# Mutating a minibinder against a clostridial anti-sigma factor

The site on this anti-sigma regulatory factor, a Ser/Thr protein kinase from [Clostridium] aminophilum, posed a problem of mixed chemistry. Its helices presented leucine, methionine and phenylalanine side chains close to acidic and basic groups and an adjoining loop. A binder had to cover the greasy surface while finding partners, or leaving room for water, around the polar groups.

Target sequence: MKELRVTSNVENIPSVKNFVLSELENLGCTERLAMQMKMAVDELFANISFYAYDSGAGPVTVQFDFEETSSAAVLTFIDEGKPYNPLEAEEPDVELEAELRPIGGLGIFLVRNLMDDMLYEYKDGRNILTLKKYTLVPS

Starting sequence of the 76-residue minibinder: QRRVRFRLSHEELESLLEPFAKRNPDFAEEVELLADKLRQSDPDDEDVFEEVLSILLFLYREANGDDRFRRRFRRR

The predicted pose of the binder on its target:
């Protein structure tokens, strides 16, 4: 398992993306998987940046691991902000999702559908969001 | 081949495209290409599904930028 600790500032998104892309490169993952993970980092970290800490920034731990049994890349975001499960945000009606105005949950909804699994836990004052993507194609 | 209950089907993904294009007319041409790709593919084609979904996410981010997180974001 590899770990990166940063503050929740959006200026740190490139560092988080570089951390994840470096680990994916070490695994020999496809360009498509790297792009998908890059977009997931954009959505998930930005979400933490904008809402987890009311009046500033706070710590975010990003963990990368490889799950041998499933050959899955595992990415985990941990923050100490307010409890928020992005997976329980109102699921948009798929027939109405992109209707007349943008809604805040669509990006995470699309990421959820790109990943093979996503899991949320609130424990010991921390939001823990885990996502998995199989590194071998097809799923 | 059937995914877990909460994952979009090809049909459900396609149904997002027209409303997205209406709200984002600058991307209408790109969205039509995505719709064509889905319609020409096998409904179980995971590669096409992931490609279209990835591009739609990219277009969503281009169209909405930081506004997709407006709940607590403060403008200067």
């Amino acid at each position: 398992m590899k770990e990166l600790r940063v503050t929740s500032n959006v200026e740190n998104i490139p560092s988080v993306k570089n951390f994840v892309l470096s680990e994916l490169e070490n695994l020999g993952c496809t360009e498509r998987l790297a792009m998908q993970m890059k977009m997931a980092v954009d959505e998930l970290f930005a979400n933490i940046s904008f809402y987890a800490y009311d009046s500033g920034a706070g710590p975010v731990t990003v963990q990368f691991d490889f799950e041998e049994t499933s050959s899955a890349a595992v990415l985990t975001f941990i923050d100490e902000g307010k409890p928020y499960n992005p997976l329980e945000a109102e699921e948009p009606d798929v027939e109405l999702e992109a209707e007349l105005r943008p809604i805040g949950g669509l990006g995470i909804f699309l990421v959820r559908n790109l990943m093979d699994d996503m899991l949320y836990e609130y424990k010991d004052g921390r939001n823990i969001l885990t996502l998995k993507k199989y590194t071998l194609v097809p799923s | 081949q059937r995914r877990v209950r909460f994952r979009l089907s090809h049909e459900e993904l396609e149904s997002l495209l027209e409303p997205f294009a209406k709200r984002n007319p600058d991307f209408a041409e790109e969205v039509e290409l995505l719709a064509d790709k889905l319609r020409q593919s096998d409904p179980d084609d995971e590669d096409v599904f992931e490609e279209v979904l990835s591009i739609l996410l990219f277009l969503y981010r281009e169209a909405n930028g930081d506004d997709r997180f407006r709940r607590r974001f403060r403008r200067r």

Nothing was measured at the bench: all structures and changes in binding came from computational prediction. A script chose the mutations, and each variant was built on and compared with the best design so far, called the parent.

## 1. E12T+R23E

Both mutations fell in the binder's first helix. E12 had only grazed target V94, while R23 had hydrogen-bonded to the backbone of target A98 and E99.

The variant ranked worse and was dropped. T12 found no lasting partner, and E23 rested against target I103. The binder shifted, its F6 leaving target R112 and its R70 reaching target F50. Glutamate cannot donate hydrogen bonds to backbone carbonyls as arginine can, but the loss could not be assigned to either mutation alone.

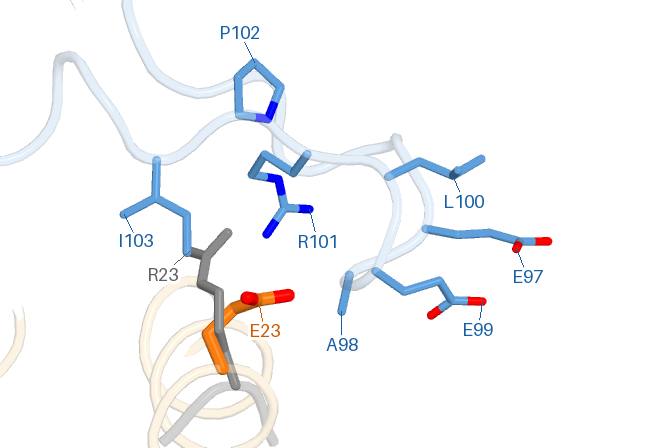
R23E near target A98, E99 and I103, with the old side chain in gray, the new one in orange and target residues in blue. Throughout, dashed lines are the polar contacts of just the one model drawn; the text goes by what most predictions agree on, which may be fewer bonds.

## 2. R72L

R72, in the binder's third helix, had made no stable contact with the target. Replacing it with leucine removed a positive charge.

Predicted affinity fell, and the parent was kept. L72 did not engage the target either, but the binder moved, losing the bond from R23 to the backbone of target A98 and the contact between F69 and target F50. Any effect was presumably indirect.

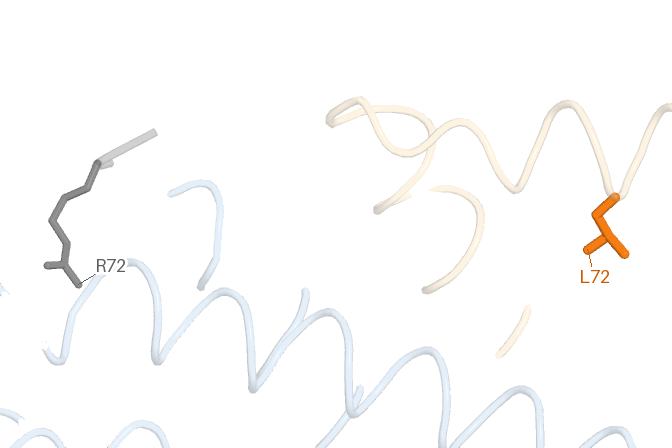
R72L, with the old binder laid onto the new pose and no target residue close enough to draw.

## 3. P19K+R23E

P19, in the first helix, had lain against target A98. Its change to lysine accompanied the same replacement of R23, the partner of the target's A98 and E99 backbone.

This pair scored level with the parent and was not retained. K19 hydrogen-bonded to the backbone of target D93 and V94 and touched V94 and E97, while E23 met target L100. In the shifted pose, binder F6 and F69 lost their contacts with target R112 and F50. Gains and losses may have cancelled, and glutamate at 23 was evidently tolerable in this setting.

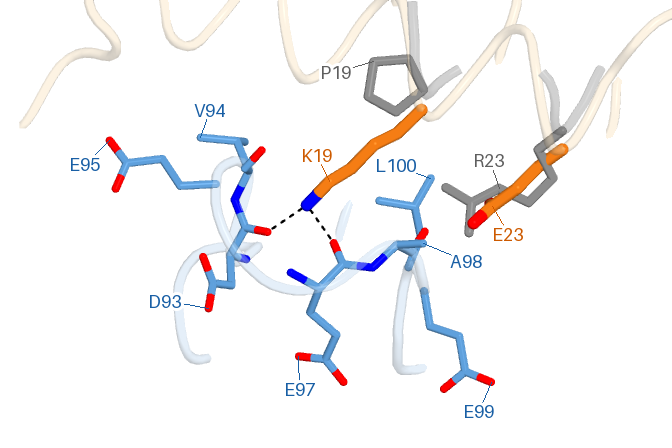
P19K+R23E beside target D93, V94, E97, A98 and L100.

## 4. D66H+R71L

Two charged residues in the third helix were replaced. D66 had no regular partner on the target, and R71 had just brushed target Y84.

The ranking hardly moved, so the parent stayed. Although the pose changed, neither H66 nor L71 formed a persistent contact, which suggested that these positions contributed little to the interface.

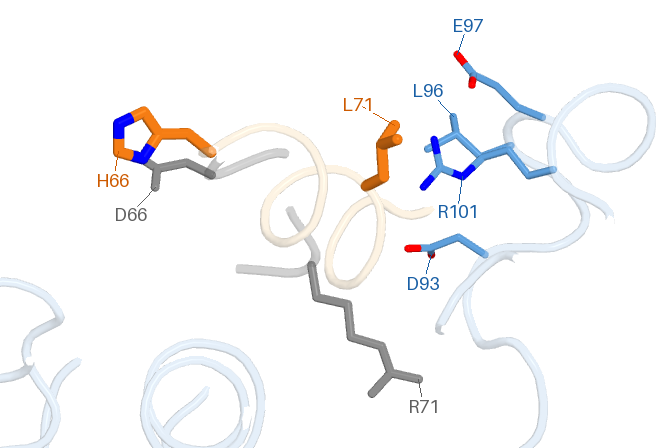
D66H+R71L near target D93, L96, E97 and R101, with the old binder laid onto the new pose.

## 5. E46Q+L57K

Within the third helix, E46 had stayed clear of the target, whereas L57 had nestled against target M39 and L110.

The variant scored far below the parent and was discarded. The complex could not be modelled reliably, so no new contacts could be read. The likeliest cause was the cost of burying a charged lysine between two nonpolar side chains, though E46Q was not tested separately.

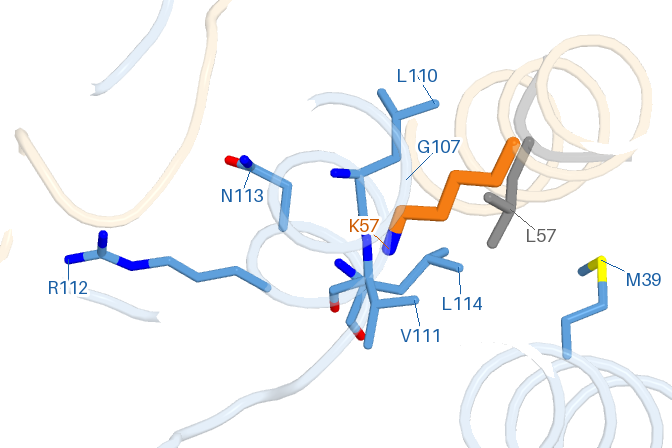
L57K near target M39 and L110, with the variant laid onto the parent's pose.

## 6. R23H

Here R23 was changed on its own. Histidine offered a shorter, mostly neutral replacement for the arginine that had bonded to the target backbone at A98 and E99.

Predicted affinity was essentially unchanged, and the mutation was not kept. With the binder repositioned, H23 leaned on target E97 and hydrogen-bonded to its backbone. This stretch of the target appeared to offer interchangeable contacts.

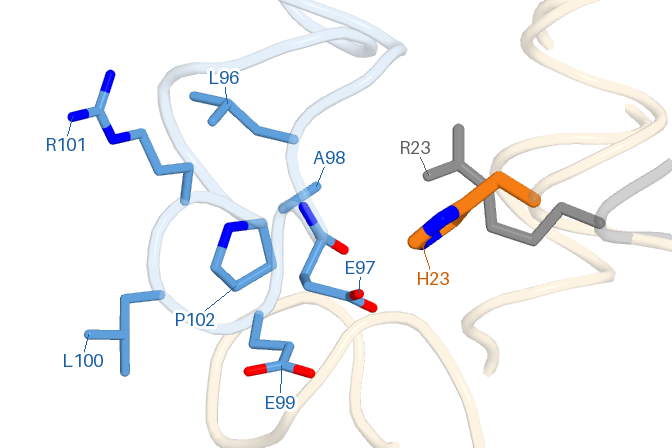
R23H alongside target E97, A98 and E99.

## 7. L8D

L8 sat in the loop before the binder's first helix. It had pressed against target F109 and N113, and its backbone had hydrogen-bonded to N113.

Aspartate was predicted to diminish binding sharply and was rejected. No trustworthy placement of the binder emerged. Since aspartate could in principle make the same backbone bond, the loss probably came from the side chain: a short carboxylate, which prefers water, had replaced the hydrophobic cover on target F109.

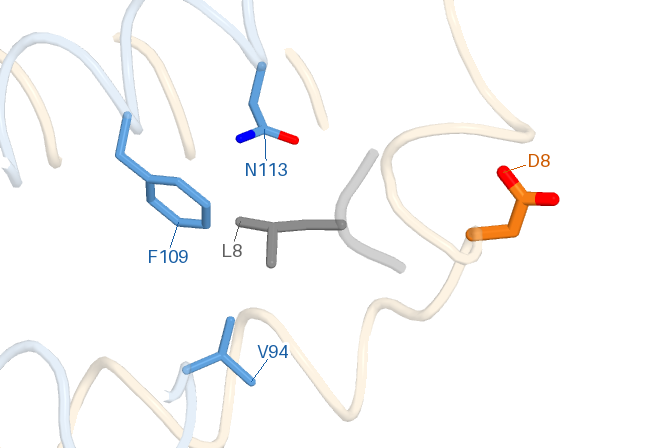
L8D near target V94, F109 and N113, with the variant laid onto the parent's pose.

## 8. L53G

L53 projected from the third helix into a patch formed by target L110, N113 and L114. Glycine removed its side chain entirely.

This variant ranked far worse, leaving the parent in place. Its position on the target was too uncertain to interpret. Glycine probably left a hydrophobic gap unfilled, and its flexibility may also have weakened the helix.

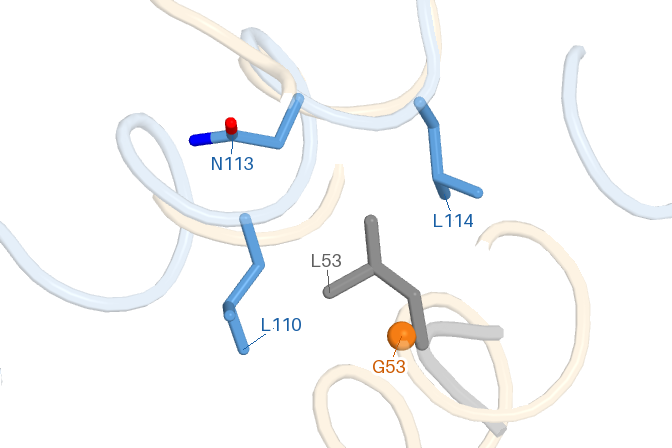
L53G facing target L110, N113 and L114, with the variant laid onto the parent's pose.

## 9. V4K+G65A

V4 lay in the N-terminal loop and G65 in the third helix. Neither had been in sustained contact with the target.

The pair scored above the parent and became the new one. K4 and A65 also stayed off the target. The pose shifted, breaking the salt bridge from binder E50 to target R32 and taking binder F69 off target A46 and F50. These contacts did not explain the gain. Alanine favors a helix more than glycine does, which may have helped, but neither mutation was isolated.

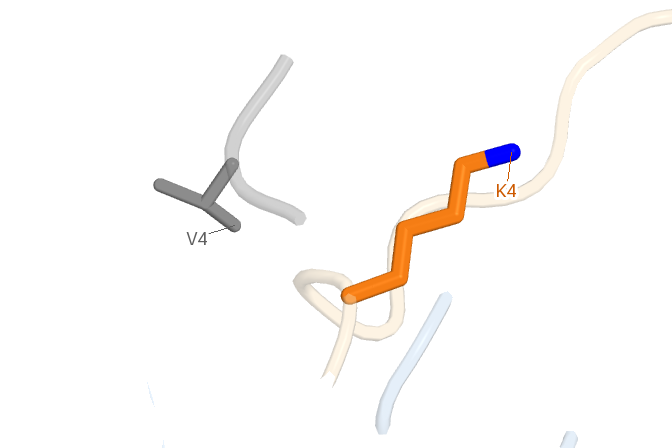
V4K, with the old binder laid onto the new pose and no target residue within drawing distance.

## 10. L53W+L57W

Two leucines a helical turn apart became tryptophans. L53 had contacted target L110, N113 and L114, and L57 had contacted target M39 and L110.

Predicted affinity fell steeply, and both leucines were kept. The modelling gave no dependable complex. Tryptophan is hydrophobic but large and rigid, so one or both rings may have crowded a surface that leucine fitted.

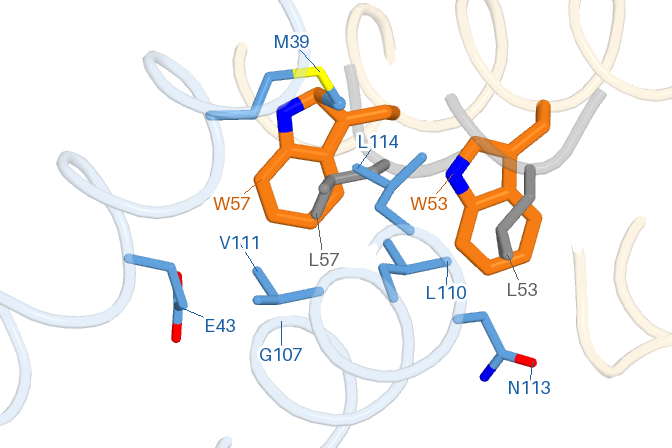
L53W+L57W near target M39, L110, N113 and L114.

## 11. L8R+L57N

Polar residues replaced loop residue L8, which had covered target F109 and N113, and helical L57, which had touched target M39 and L110.

The result ranked far below the parent and was set aside, with the binding arrangement unresolved. Either mutation could have been responsible, since each put a water-seeking group against a largely nonpolar surface. That reading agreed with L8D and with the variant containing L57K.

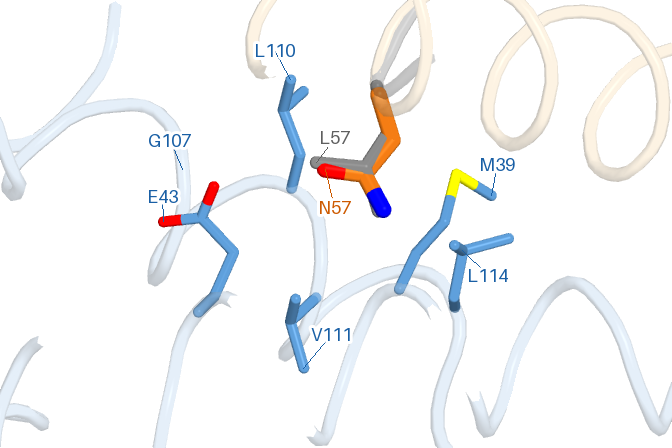
L57N near target M39, L110 and V111, with the variant laid onto the parent's pose.

## 12. S54T

S54, in the third helix, had hydrogen-bonded to target Q36. Threonine preserved the hydroxyl and added a methyl group.

The mutation was predicted to boost binding and was carried forward. T54 kept the hydrogen bond and also fitted snugly against Q36. As the binder resettled, its E50 regained the salt bridge to target R32 and its F58 met target M35. The methyl probably filled spare room without sacrificing the polar interaction.

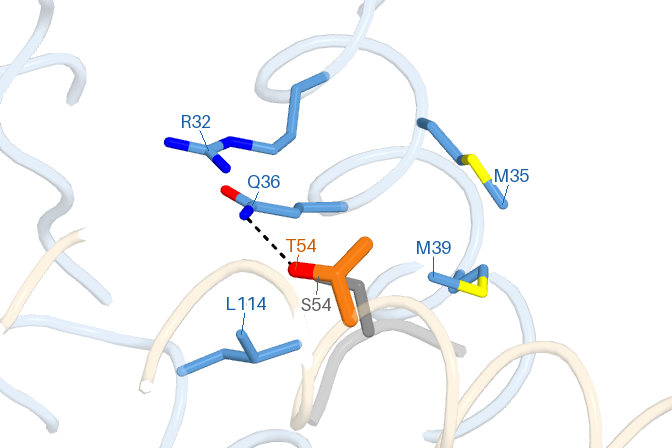
S54T beside target R32, M35, Q36 and M39.

## 13. R3H+L53H

Loop residue R3 had formed a salt bridge with target D116 in the starting design but had no steady partner in this parent. L53 still lay against target L110, N113 and L114.

The double histidine variant scored much lower and was abandoned. No credible pose was obtained. R3H could not be excluded as a cause, but a polar ring at 53 was the stronger suspect, since L53G had already shown that position to be sensitive.

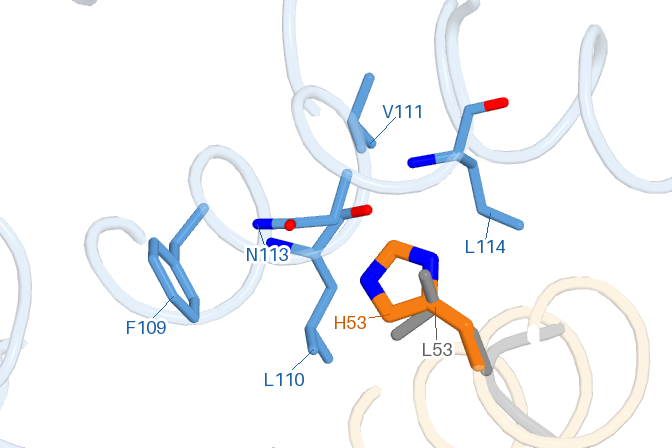
L53H near target L110, N113 and L114, with the variant laid onto the parent's pose.

## 14. E29P

E29 belonged to the binder's second helix and had no consistent target contact. Proline removed its charge and restricted the backbone.

The variant ranked alongside the parent and was not adopted. P29 likewise stayed away from the target. Proline often disrupts helices, but any local strain apparently did not reach the interface.

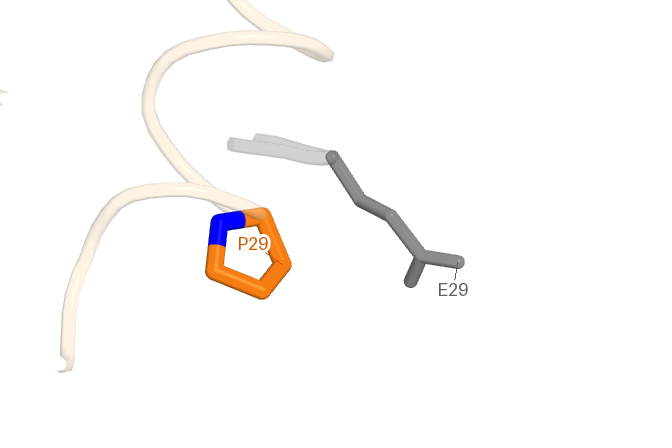
E29P, with no target residue near enough to be shown.

## 15. L8M+L56F

Two leucines were exchanged for other hydrophobic residues. L8 had held target F109 and N113 from the loop, and L56 had touched target L110 from the third helix.

Predicted affinity rose, making this the parent. M8 retained both partners and the backbone hydrogen bond to N113, and F56 remained on L110. Binder R7 regained a hydrogen bond to the N113 backbone, though it also approached the like-charged target K133. Flexible methionine or the broader phenylalanine may have improved the fit, but their contributions were not separated.

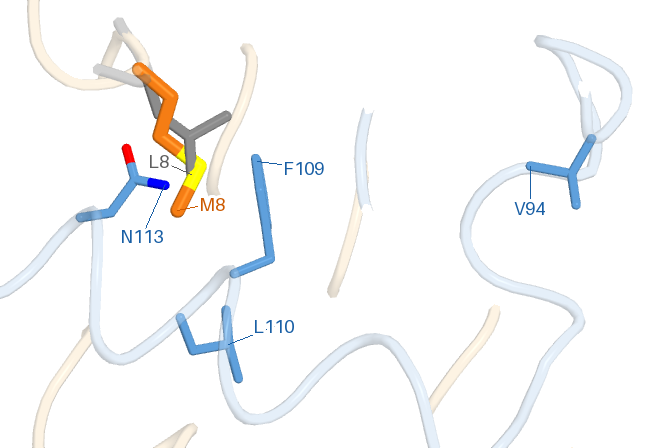
L8M near target V94, F109, L110 and N113.

## 16. R23Q+E29P

In this parent, R23 in the first helix had hydrogen-bonded to the backbone of target R101. E29, in the second, still had no partner.

There was no appreciable change in rank, and the parent stood. Q23 contacted target A98 and bonded to its backbone, while P29 stayed out of contact. As with histidine, one backbone interaction seemed able to substitute for another.

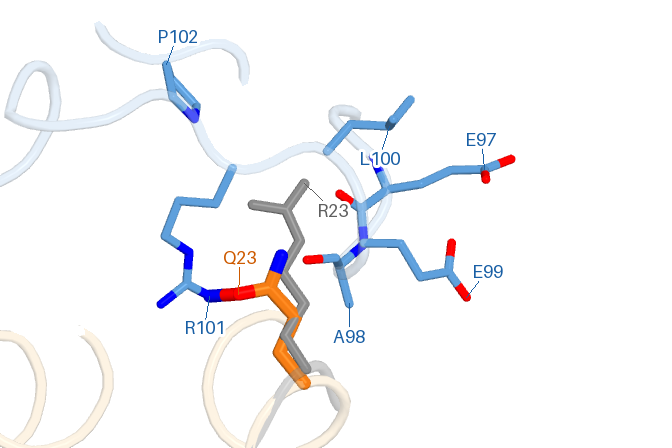
R23Q beside target A98, E99, L100 and R101.

## 17. E50K

E50, in the third helix, had formed a salt bridge with target K133 while lying near the like-charged target D116. Lysine reversed its charge.

The reversal ranked worse, so glutamate was retained. K50 sat close to K133 without pairing with D116, and binder R7 lost its bond to the backbone of target N113. Turning an attraction into a repulsion was the probable cause.

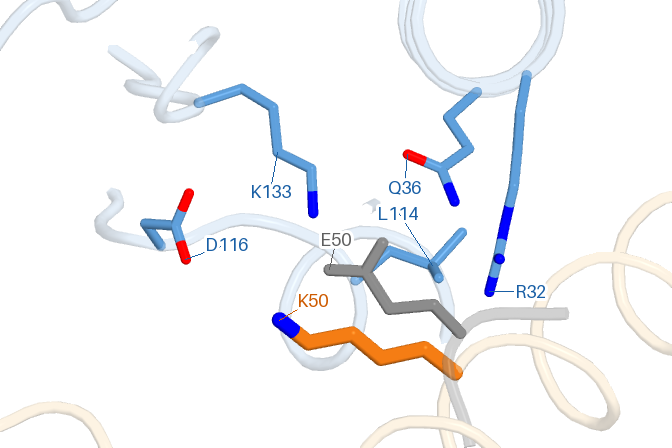
E50K near target R32, D116 and K133.

## 18. R61K

R61, also in the third helix, had stretched along target M39 and D42 and formed salt bridges with target D42 and E43.

Lysine scored about the same and was not taken up. Despite a shift in pose, K61 reproduced those interactions. A long aliphatic stem ending in a positive charge appeared sufficient.

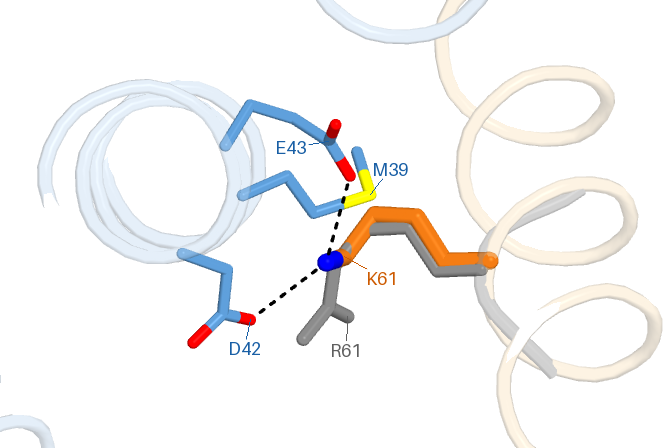
R61K against target M39, D42 and E43.

## The final design

Variant 15 was the best overall, carrying V4K+L8M+S54T+L56F+G65A. It ranked far better than the starting design, and its interface was predicted with confidence.

Final sequence: QRRKRFRMSHEELESLLEPFAKRNPDFAEEVELLADKLRQSDPDDEDVFEEVLTIFLFLYREANADDRFRRRFRRR

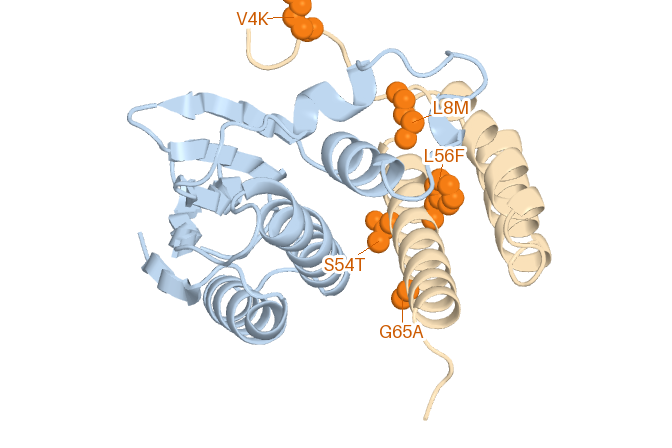
The final complex, with the target in pale blue, the binder in pale orange and the side chains that differ from the start as orange spheres.

## What this target wants from a binder

The predictions favored a hydrophobic helical face over target M35, M39, L110, V111 and L114, with leucines at binder positions 53 and 57 flanked by F56 and F58. Binder Y60, never mutated, covered target L106, G107 and L110 and bonded to the backbone of I103 and L106. Loop position 8 suited leucine or methionine against target F109 and N113.

Around this core, they favored threonine at 54 for target Q36, an acid at 50 for target K133, and arginine or lysine at 61 for target D42 and E43. Binder D47 also paired with target R32, and binder R2 with target Y134, though neither was varied. Position 23 accepted several polar side chains.

The predictions disfavored aspartate at 8, glycine at 53 and lysine at 50. Combined mutations also argued against polar residues at 8, 53 or 57 and against paired tryptophans at 53 and 57. Where contacting residues were changed, the predicted gains came from modest adjustments of shape that preserved their chemistry.